Q: The starting design is a 75-residue minibinder against a tyrosine specific protein phosphatases domain-containing protein from a Gemmatimonadota bacterium.

Starting design: NNNRELLEKEYEFYKDGKLERYKASAELQPGKVLVAVYNKRSGSLILSLVPVDEDMTEDEIRALAEKRIKEIISQ

Target: MLSREEAERYEPGLKEICISISDPDAEPAGVSAQFVAVLRLHFDDITERYEQSDILFAADHARAITEFLDKWPDPERVMVHCNMGVSRSPAVALGLCDARGWATAALERSHPGWNRLVRGVMNKTTTNTNPRRST

Predicted starting complex, target first:
Amino acid sequence: MLSREEAERYEPGLKEICISISDPDAEPAGVSAQFVAVLRLHFDDITERYEQSDILFAADHARAITEFLDKWPDPERVMVHCNMGVSRSPAVALGLCDARGWATAALERSHPGWNRLVRGVMNKTTTNTNPRRST
Amino acid sequence: NNNRELLEKEYEFYKDGKLERYKASAELQPGKVLVAVYNKRSGSLILSLVPVDEDMTEDEIRALAEKRIKEIISQ
Repeated sequence: MLSREEAERYEPGLKEICISISDPDAEPAGVSAQFVAVLRLHFDDITERYEQSDILFAADHARAITEFLDKWPDPERVMVHCNMGVSRSPAVALGLCDARGWATAALERSHPGWNRLVRGVMNKTTTNTNPRRST
Repeated sequence: NNNRELLEKEYEFYKDGKLERYKASAELQPGKVLVAVYNKRSGSLILSLVPVDEDMTEDEIRALAEKRIKEIISQ
């Protein structure tokens, strides 16, 4: 992961947006004010709940990502980081690519351990967020 | 071919006794190359879209992607 310290030192270029993922009980990372936009999410790096306090990635998180990306349709760079773990940021990146119709073969090969719940919920939510669809 | 894998490469070097490791990849999209740089220590991923010209060869596009990867790593 890009450590909290590394994310806090990173200086974005023009039209860079950030999706910052933290554990539910962690303080948000202090990312650069020069990102044009930052979306902050809190969820655990899990695929099933083990304790009542665990926060699974859910449709509300995916809708927040979708709405964020709709506001910024052509960024030069997208930084996705989390404060711990190796599977949340690749999963969000893959889900982003799925939503934009970008090919994912290289990214999947490089990051085979991506969180399957995160990407799956993102894909399901993108399909289910069609505003003209009833029920 | 606009949707083609162009490279997958790992970068590994010591800096002040600390091992820095990155995974990088590049895949061609319509009119651009998608570059991904993953920091193996931190778990963070940067996606970067680099425009490409129609007359660029695959080798030129790969070099452009690698240049962008090195720029990201040095930030």

How does the binder sit?

A: Its fourth strand pairs, backbone to backbone, with the target strand carrying Val78 and Val80. Its other strands reach the target's Trp102 loop and the helix that follows. All structures here are predicted, and each effect reflects a model's computed score for the interface, with nothing measured.

Q: With that as the baseline, what does L49Q do?

A: Predicted binding is greatly reduced. Leu49, on the binder's fourth strand, rests against target Trp102 and shares a backbone hydrogen bond with target Glu76. The mutant has no reliable pose. Glutamine has the same backbone groups, so the likelier problem is its polar amide beside the aromatic ring.

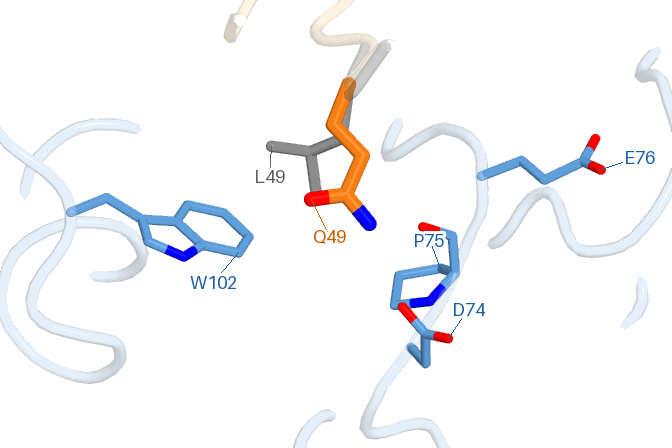
L49Q overlaid on the earlier pose, with the old side chain gray, the new one orange, and target residues including Glu76 and Trp102 blue. Each close-up shows one of several predicted models, with close polar atoms joined by dashes; the description keeps to bonds found in a majority of the models.

Q: What about E27S, on the second strand?

A: It is far inferior by the score. The binder's Glu27 lies against target Ala103, Ala105 and Ala106 and hydrogen-bonds to the backbone of the last two. A carboxylate suits the exposed NH groups at the start of a helix. The model cannot place this mutant with confidence, perhaps because serine is too short to reach them.

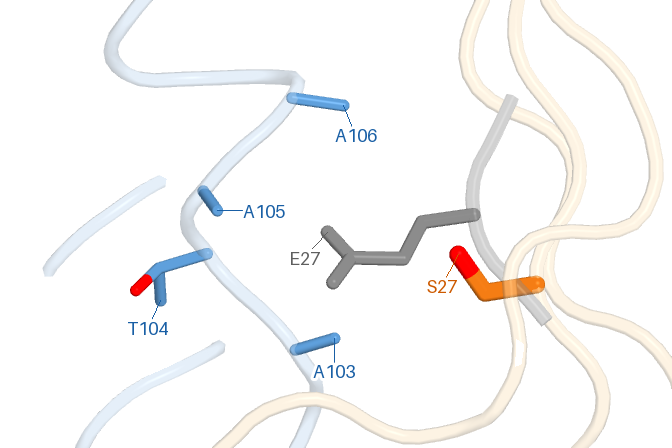
E27S beside target Ala103, Ala105 and Ala106.

Q: How does S42K fare?

A: This substitution is predicted to impair binding severely. Ser42 sits in a binder loop, touching target Ser3. With lysine the docking becomes uncertain, and a long, charged side chain may simply not fit there.

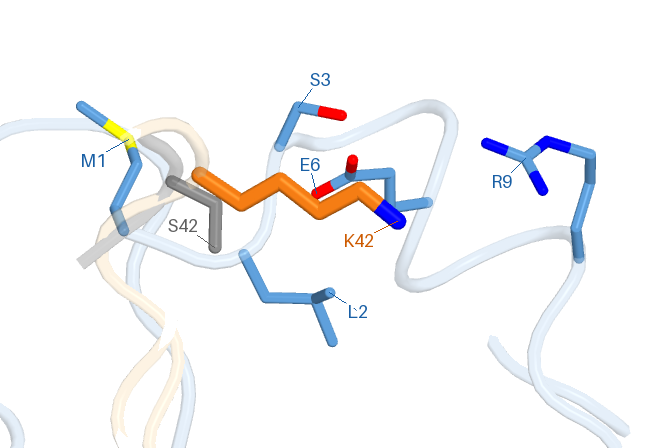
S42K superimposed on the earlier pose, near target Ser3, Glu6 and Arg9.

Q: And L47G, on the fourth strand?

A: Predicted binding is sharply reduced. The binder's Leu47 pairs its backbone with target Val78 and sets its side chain against target Ala93. Glycine removes that nonpolar bulk and tends to loosen strands, and either could explain why no convincing complex emerges.

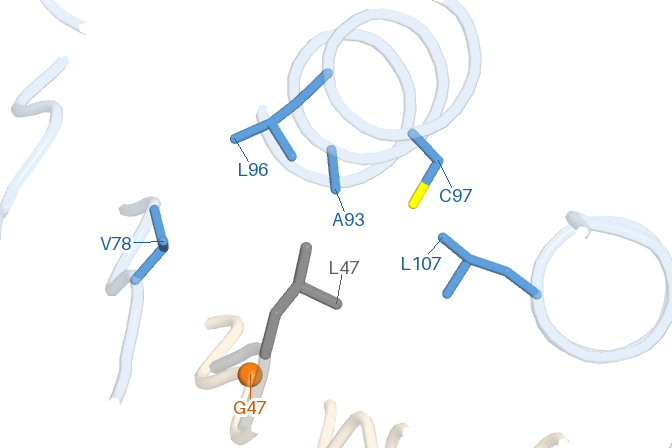
L47G on the earlier pose, with target Val78, Ala93 and Leu107.

Q: What happens with E27L?

A: The mutant is far inferior by the score, and its placement is unresolved. Leucine is closer than serine to the size of the binder's Glu27, but its side chain cannot hydrogen-bond to target Ala105 and Ala106. Bulk alone seems insufficient.

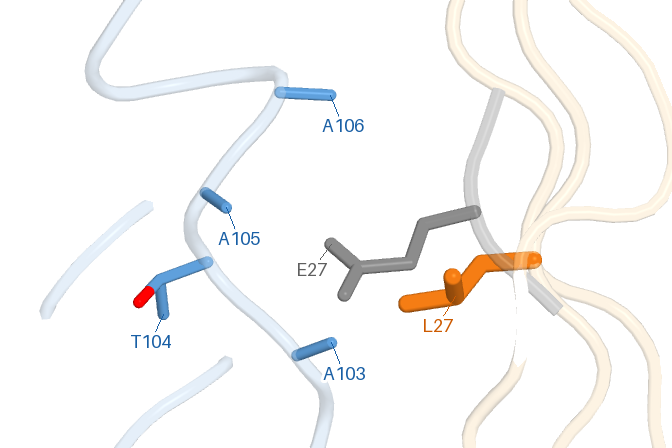
E27L with the target stretch from Ala103 to Ala106.

Q: What is the effect of A36L, on the third strand?

A: It is predicted to impair binding greatly. The binder's Ala36 only grazes target Leu107, which might suggest space to fill. Yet leucine yields no dependable pose, so the gap may be too tight for it.

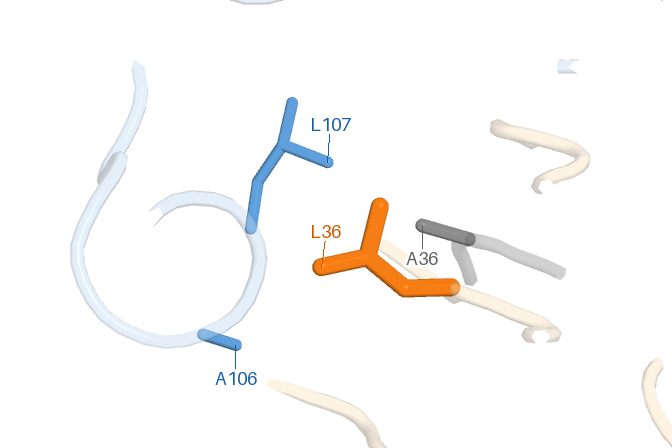
A36L near target Ala106 and Leu107.

Q: How does R41L compare?

A: Predicted binding is improved, and this mutant becomes the baseline. Arg41, in a binder loop, forms a salt bridge with target Glu6, whereas leucine makes no lasting target contact. Elsewhere, the binder's Lys23 gains packing against target Ser110. The contacts do not clearly explain the gain, but the salt bridge appears dispensable.

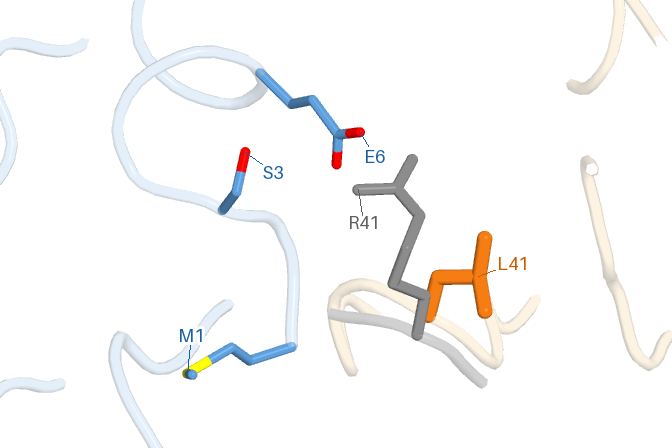
R41L beside target Met1, Ser3 and Glu6.

Q: What does Q75I do at the binder's C-terminus?

A: Predicted binding is essentially unchanged, so the baseline keeps Gln75. Isoleucine gives up a hydrogen bond to target Arg77 and finds no regular partner, while the binder's Leu45 picks up contact with target His111. A hydrogen bond from the end of a chain may contribute little.

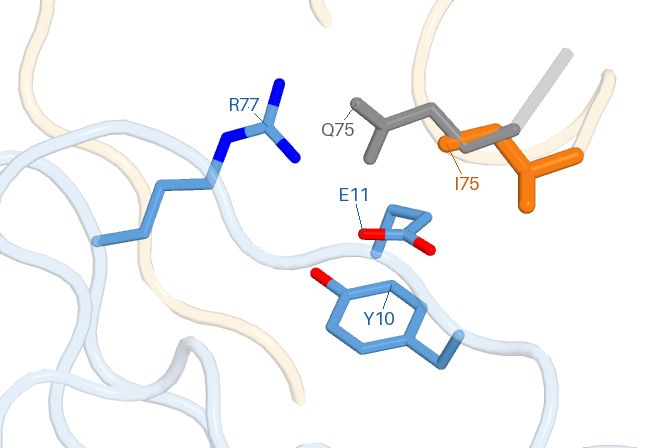
Q75I with target Tyr10, Glu11 and Arg77.

Q: And Q29K, on the second strand?

A: By the score, it is far inferior. The binder's Gln29 lies against target Trp102 and Ala103 and hydrogen-bonds to the Ala103 backbone. The mutant has no trustworthy pose, which suggests that this loop suits a neutral amide better than a longer, positive side chain.

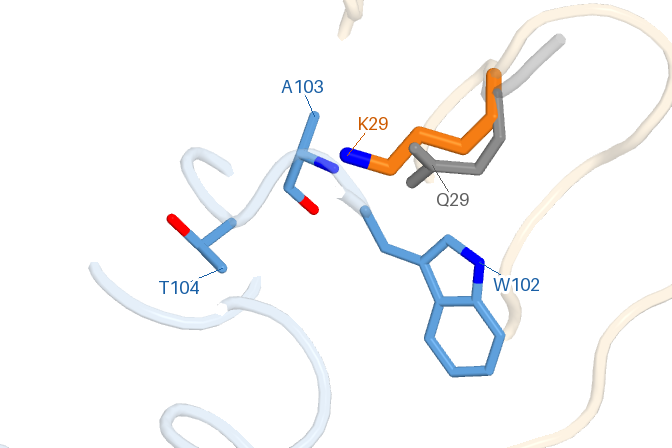
Q29K overlaid on the earlier pose, by target Trp102, Ala103 and Thr104.

Q: Where does E27A rank?

A: Far below the baseline, with predicted binding heavily reduced. A methyl group cannot replace the hydrogen bonds from the binder's Glu27 to target Ala105 and Ala106. Their loss probably explains why the model settles on no clear arrangement.

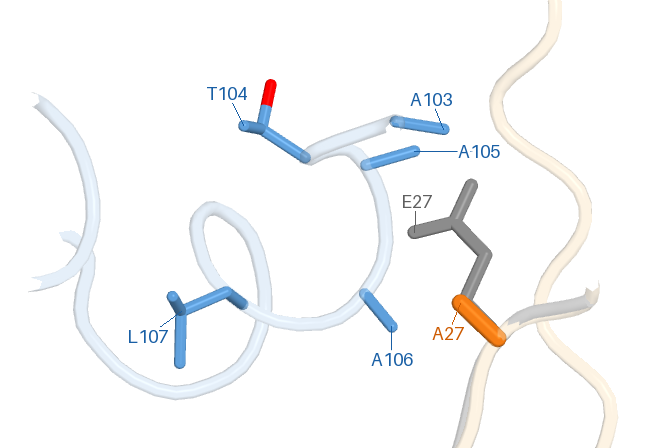
E27A on the earlier pose, with target Ala103 through Leu107.

Q: What about L49R?

A: This substitution is predicted to impair binding strongly. In this baseline the binder's Leu49 still leans on target Trp102. Arginine can stack on tryptophan in some settings, but here the complex becomes uncertain, suggesting a need for a nonpolar partner.

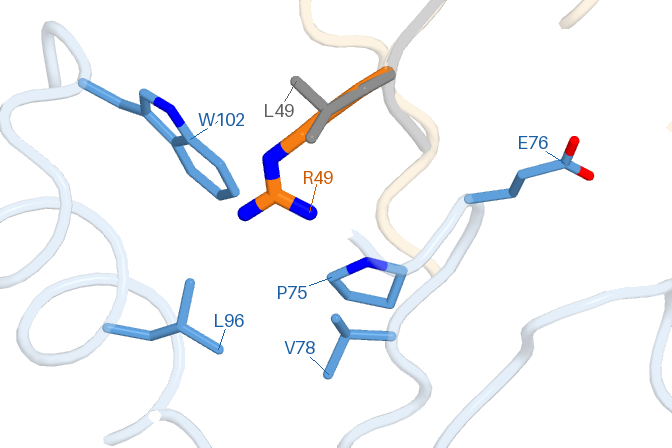
L49R superimposed on the earlier pose, near target Glu76, Leu96 and Trp102.

Q: How does L7F, on the first strand, turn out?

A: It is superior by the score and joins R41L in the baseline. Neither leucine nor phenylalanine here contacts the target consistently. Elsewhere, binder Leu45 gains packing with target His111, binder Ser48 gains a hydrogen bond to the backbone of target Glu76, and binder Gln29 loses its packing with target Trp102. Any benefit is probably indirect, perhaps through a small adjustment of the binder's sheet.

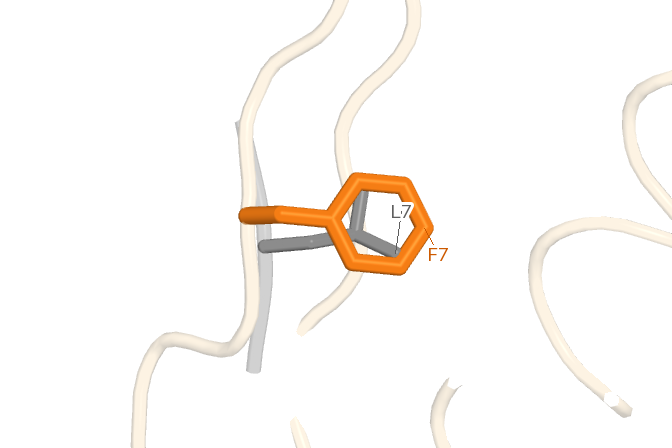
L7F, with no target residue close enough to be drawn.

Q: What does E27A do on this new baseline?

A: Predicted binding is again greatly reduced, with no reliable docking. The baseline's Glu27 still holds the backbone of target Ala105 and Ala106, and L7F apparently cannot make up for losing that grip.

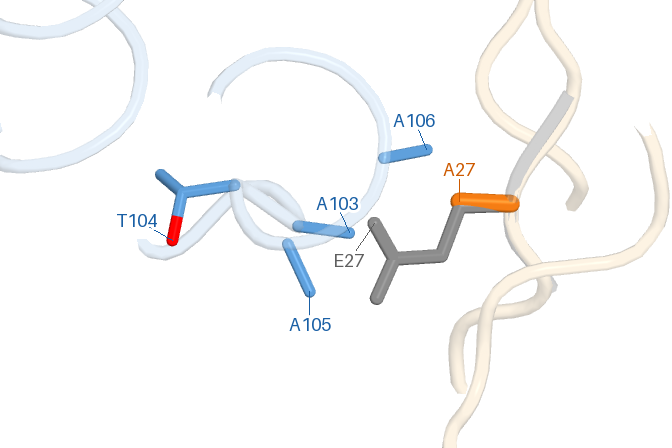
E27A overlaid on the earlier pose, beside target Ala103 through Ala106.

Q: And L41F?

A: It leaves predicted binding about the same, and Leu41 stays. That binder leucine only brushes target Ser3 and Glu6, and phenylalanine makes no persistent contact. The larger ring seems to find nothing more to cover.

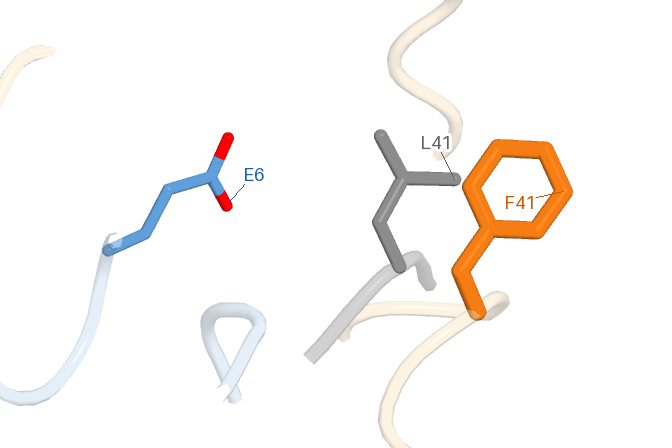
L41F near target Glu6.

Q: What comes of L47K?

A: The mutant is far inferior by the score. The binder's Leu47 now touches target Trp102 as well as Ala93, while pairing with Val78. Lysine's placement is uncertain, but it would probably bury a charge in this nonpolar patch. Together with L47G, this points to a need for hydrophobic bulk.

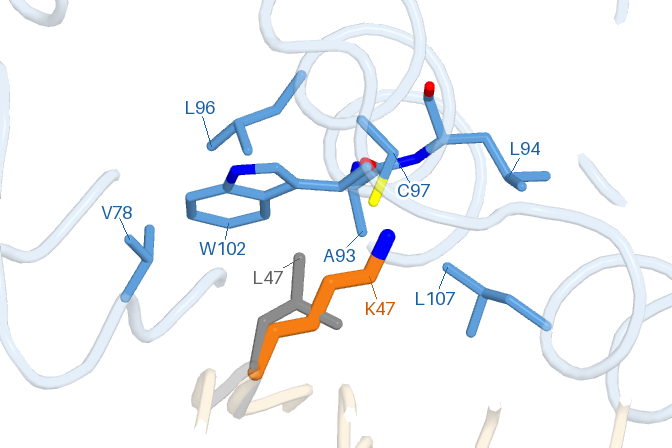
L47K on the earlier pose, among target Val78, Ala93, Trp102 and Leu107.

Q: How about L34T, on the third strand?

A: It is predicted to impair binding severely. The binder's Leu34 nestles against target Trp102 and Ala103, and the mutant cannot be positioned reliably. Threonine generally suits strands, but it may be too short and polar to cover this surface.

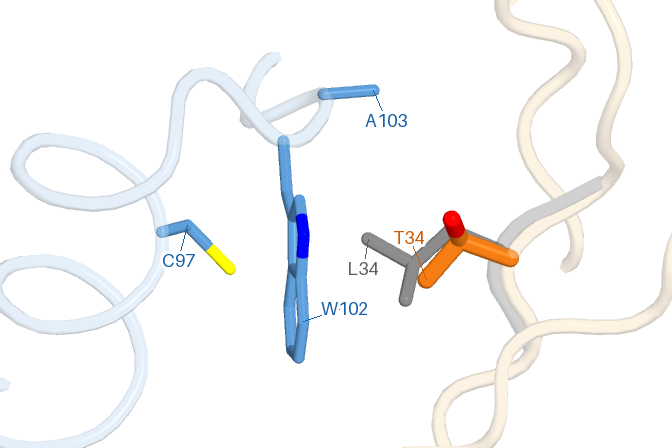
L34T superimposed on the earlier pose, with target Cys97, Trp102 and Ala103.

Q: What does S48Q do, on the fourth strand?

A: Predicted binding is improved, and the substitution enters the baseline. The binder's Ser48 hydrogen-bonds to the backbone of target Glu76, whereas glutamine lies along target Arg77 and hydrogen-bonds to it. Its longer reach plausibly accounts for the gain, although binder Leu47 also gains contact with target Leu107, and binder Leu45 loses contact with target His111.

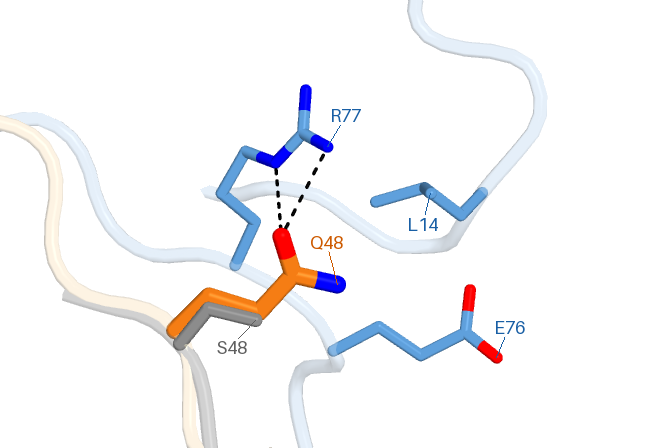
S48Q beside target Leu14, Glu76 and Arg77.

Q: And K15D, on the first strand?

A: The mutant is about level by the score and is not carried forward. Neither side chain engages the target steadily, which may be why reversing the charge matters little. A backbone hydrogen bond appears between binder Gly43 and target Cys82, without evident benefit.

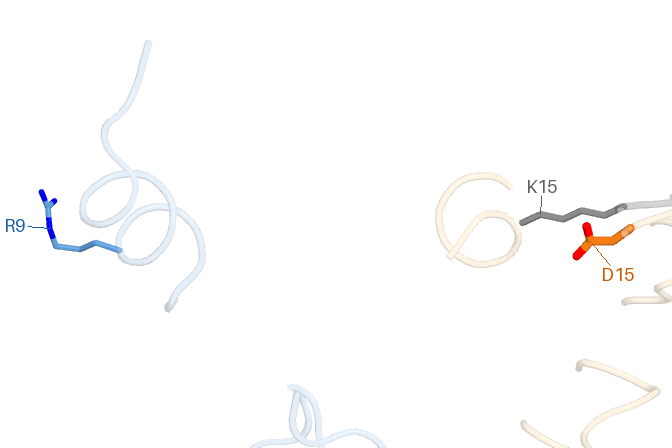
K15D near target Arg9.

Q: How does L49K fare?

A: Predicted binding is greatly reduced, and the pose is left in doubt. Like glutamine and arginine, lysine puts a polar tip where the binder's Leu49 meets target Trp102. All three results fit a preference for hydrophobic contact there.

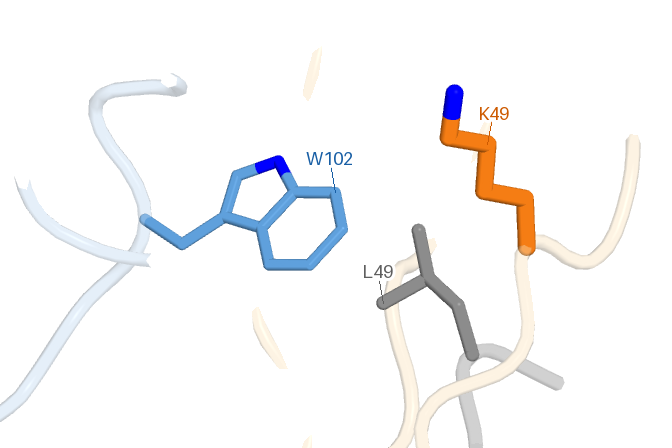
L49K with target Trp102.

Q: Which design is best overall?

A: The one carrying L7F, R41L and S48Q. It is far superior to the starting design by the score, and its interface is predicted with confidence.

Its sequence: NNNRELFEKEYEFYKDGKLERYKASAELQPGKVLVAVYNKLSGSLILQLVPVDEDMTEDEIRALAEKRIKEIISQ

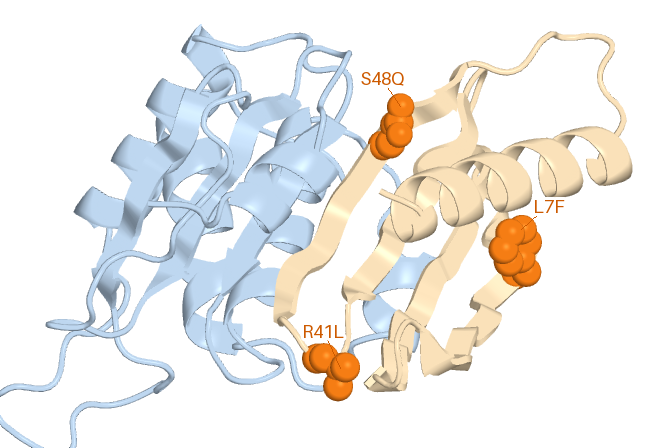
The whole final complex, with the target pale blue, the binder pale orange, and the L7F, R41L and S48Q side chains as orange spheres.

Q: What does this target want from a binder?

A: The predictions favor a strand that pairs with target Val78 and Val80, backed by nonpolar side chains. On the binder, Leu45 and Leu47 cover target Ala93 and Leu107, while Leu34, Leu47 and Leu49 gather around target Trp102. Three polar binder residues complement them: Glu27 at the backbone of target Ala105 and Ala106, Gln29 at the backbone of target Ala103, and Gln48 against target Arg77.

Away from these contacts, the predictions prefer phenylalanine to leucine at binder position 7 and a hydrophobic residue to arginine at 41, for unclear reasons. Positions 15 and 75 each tolerate the one substitution tried. The changes to avoid are polar or charged replacements for the leucines at 34, 47 and 49, glycine at 47, lysine at 29 or 42, a residue as bulky as leucine at 36, and loss of the carboxylate at 27.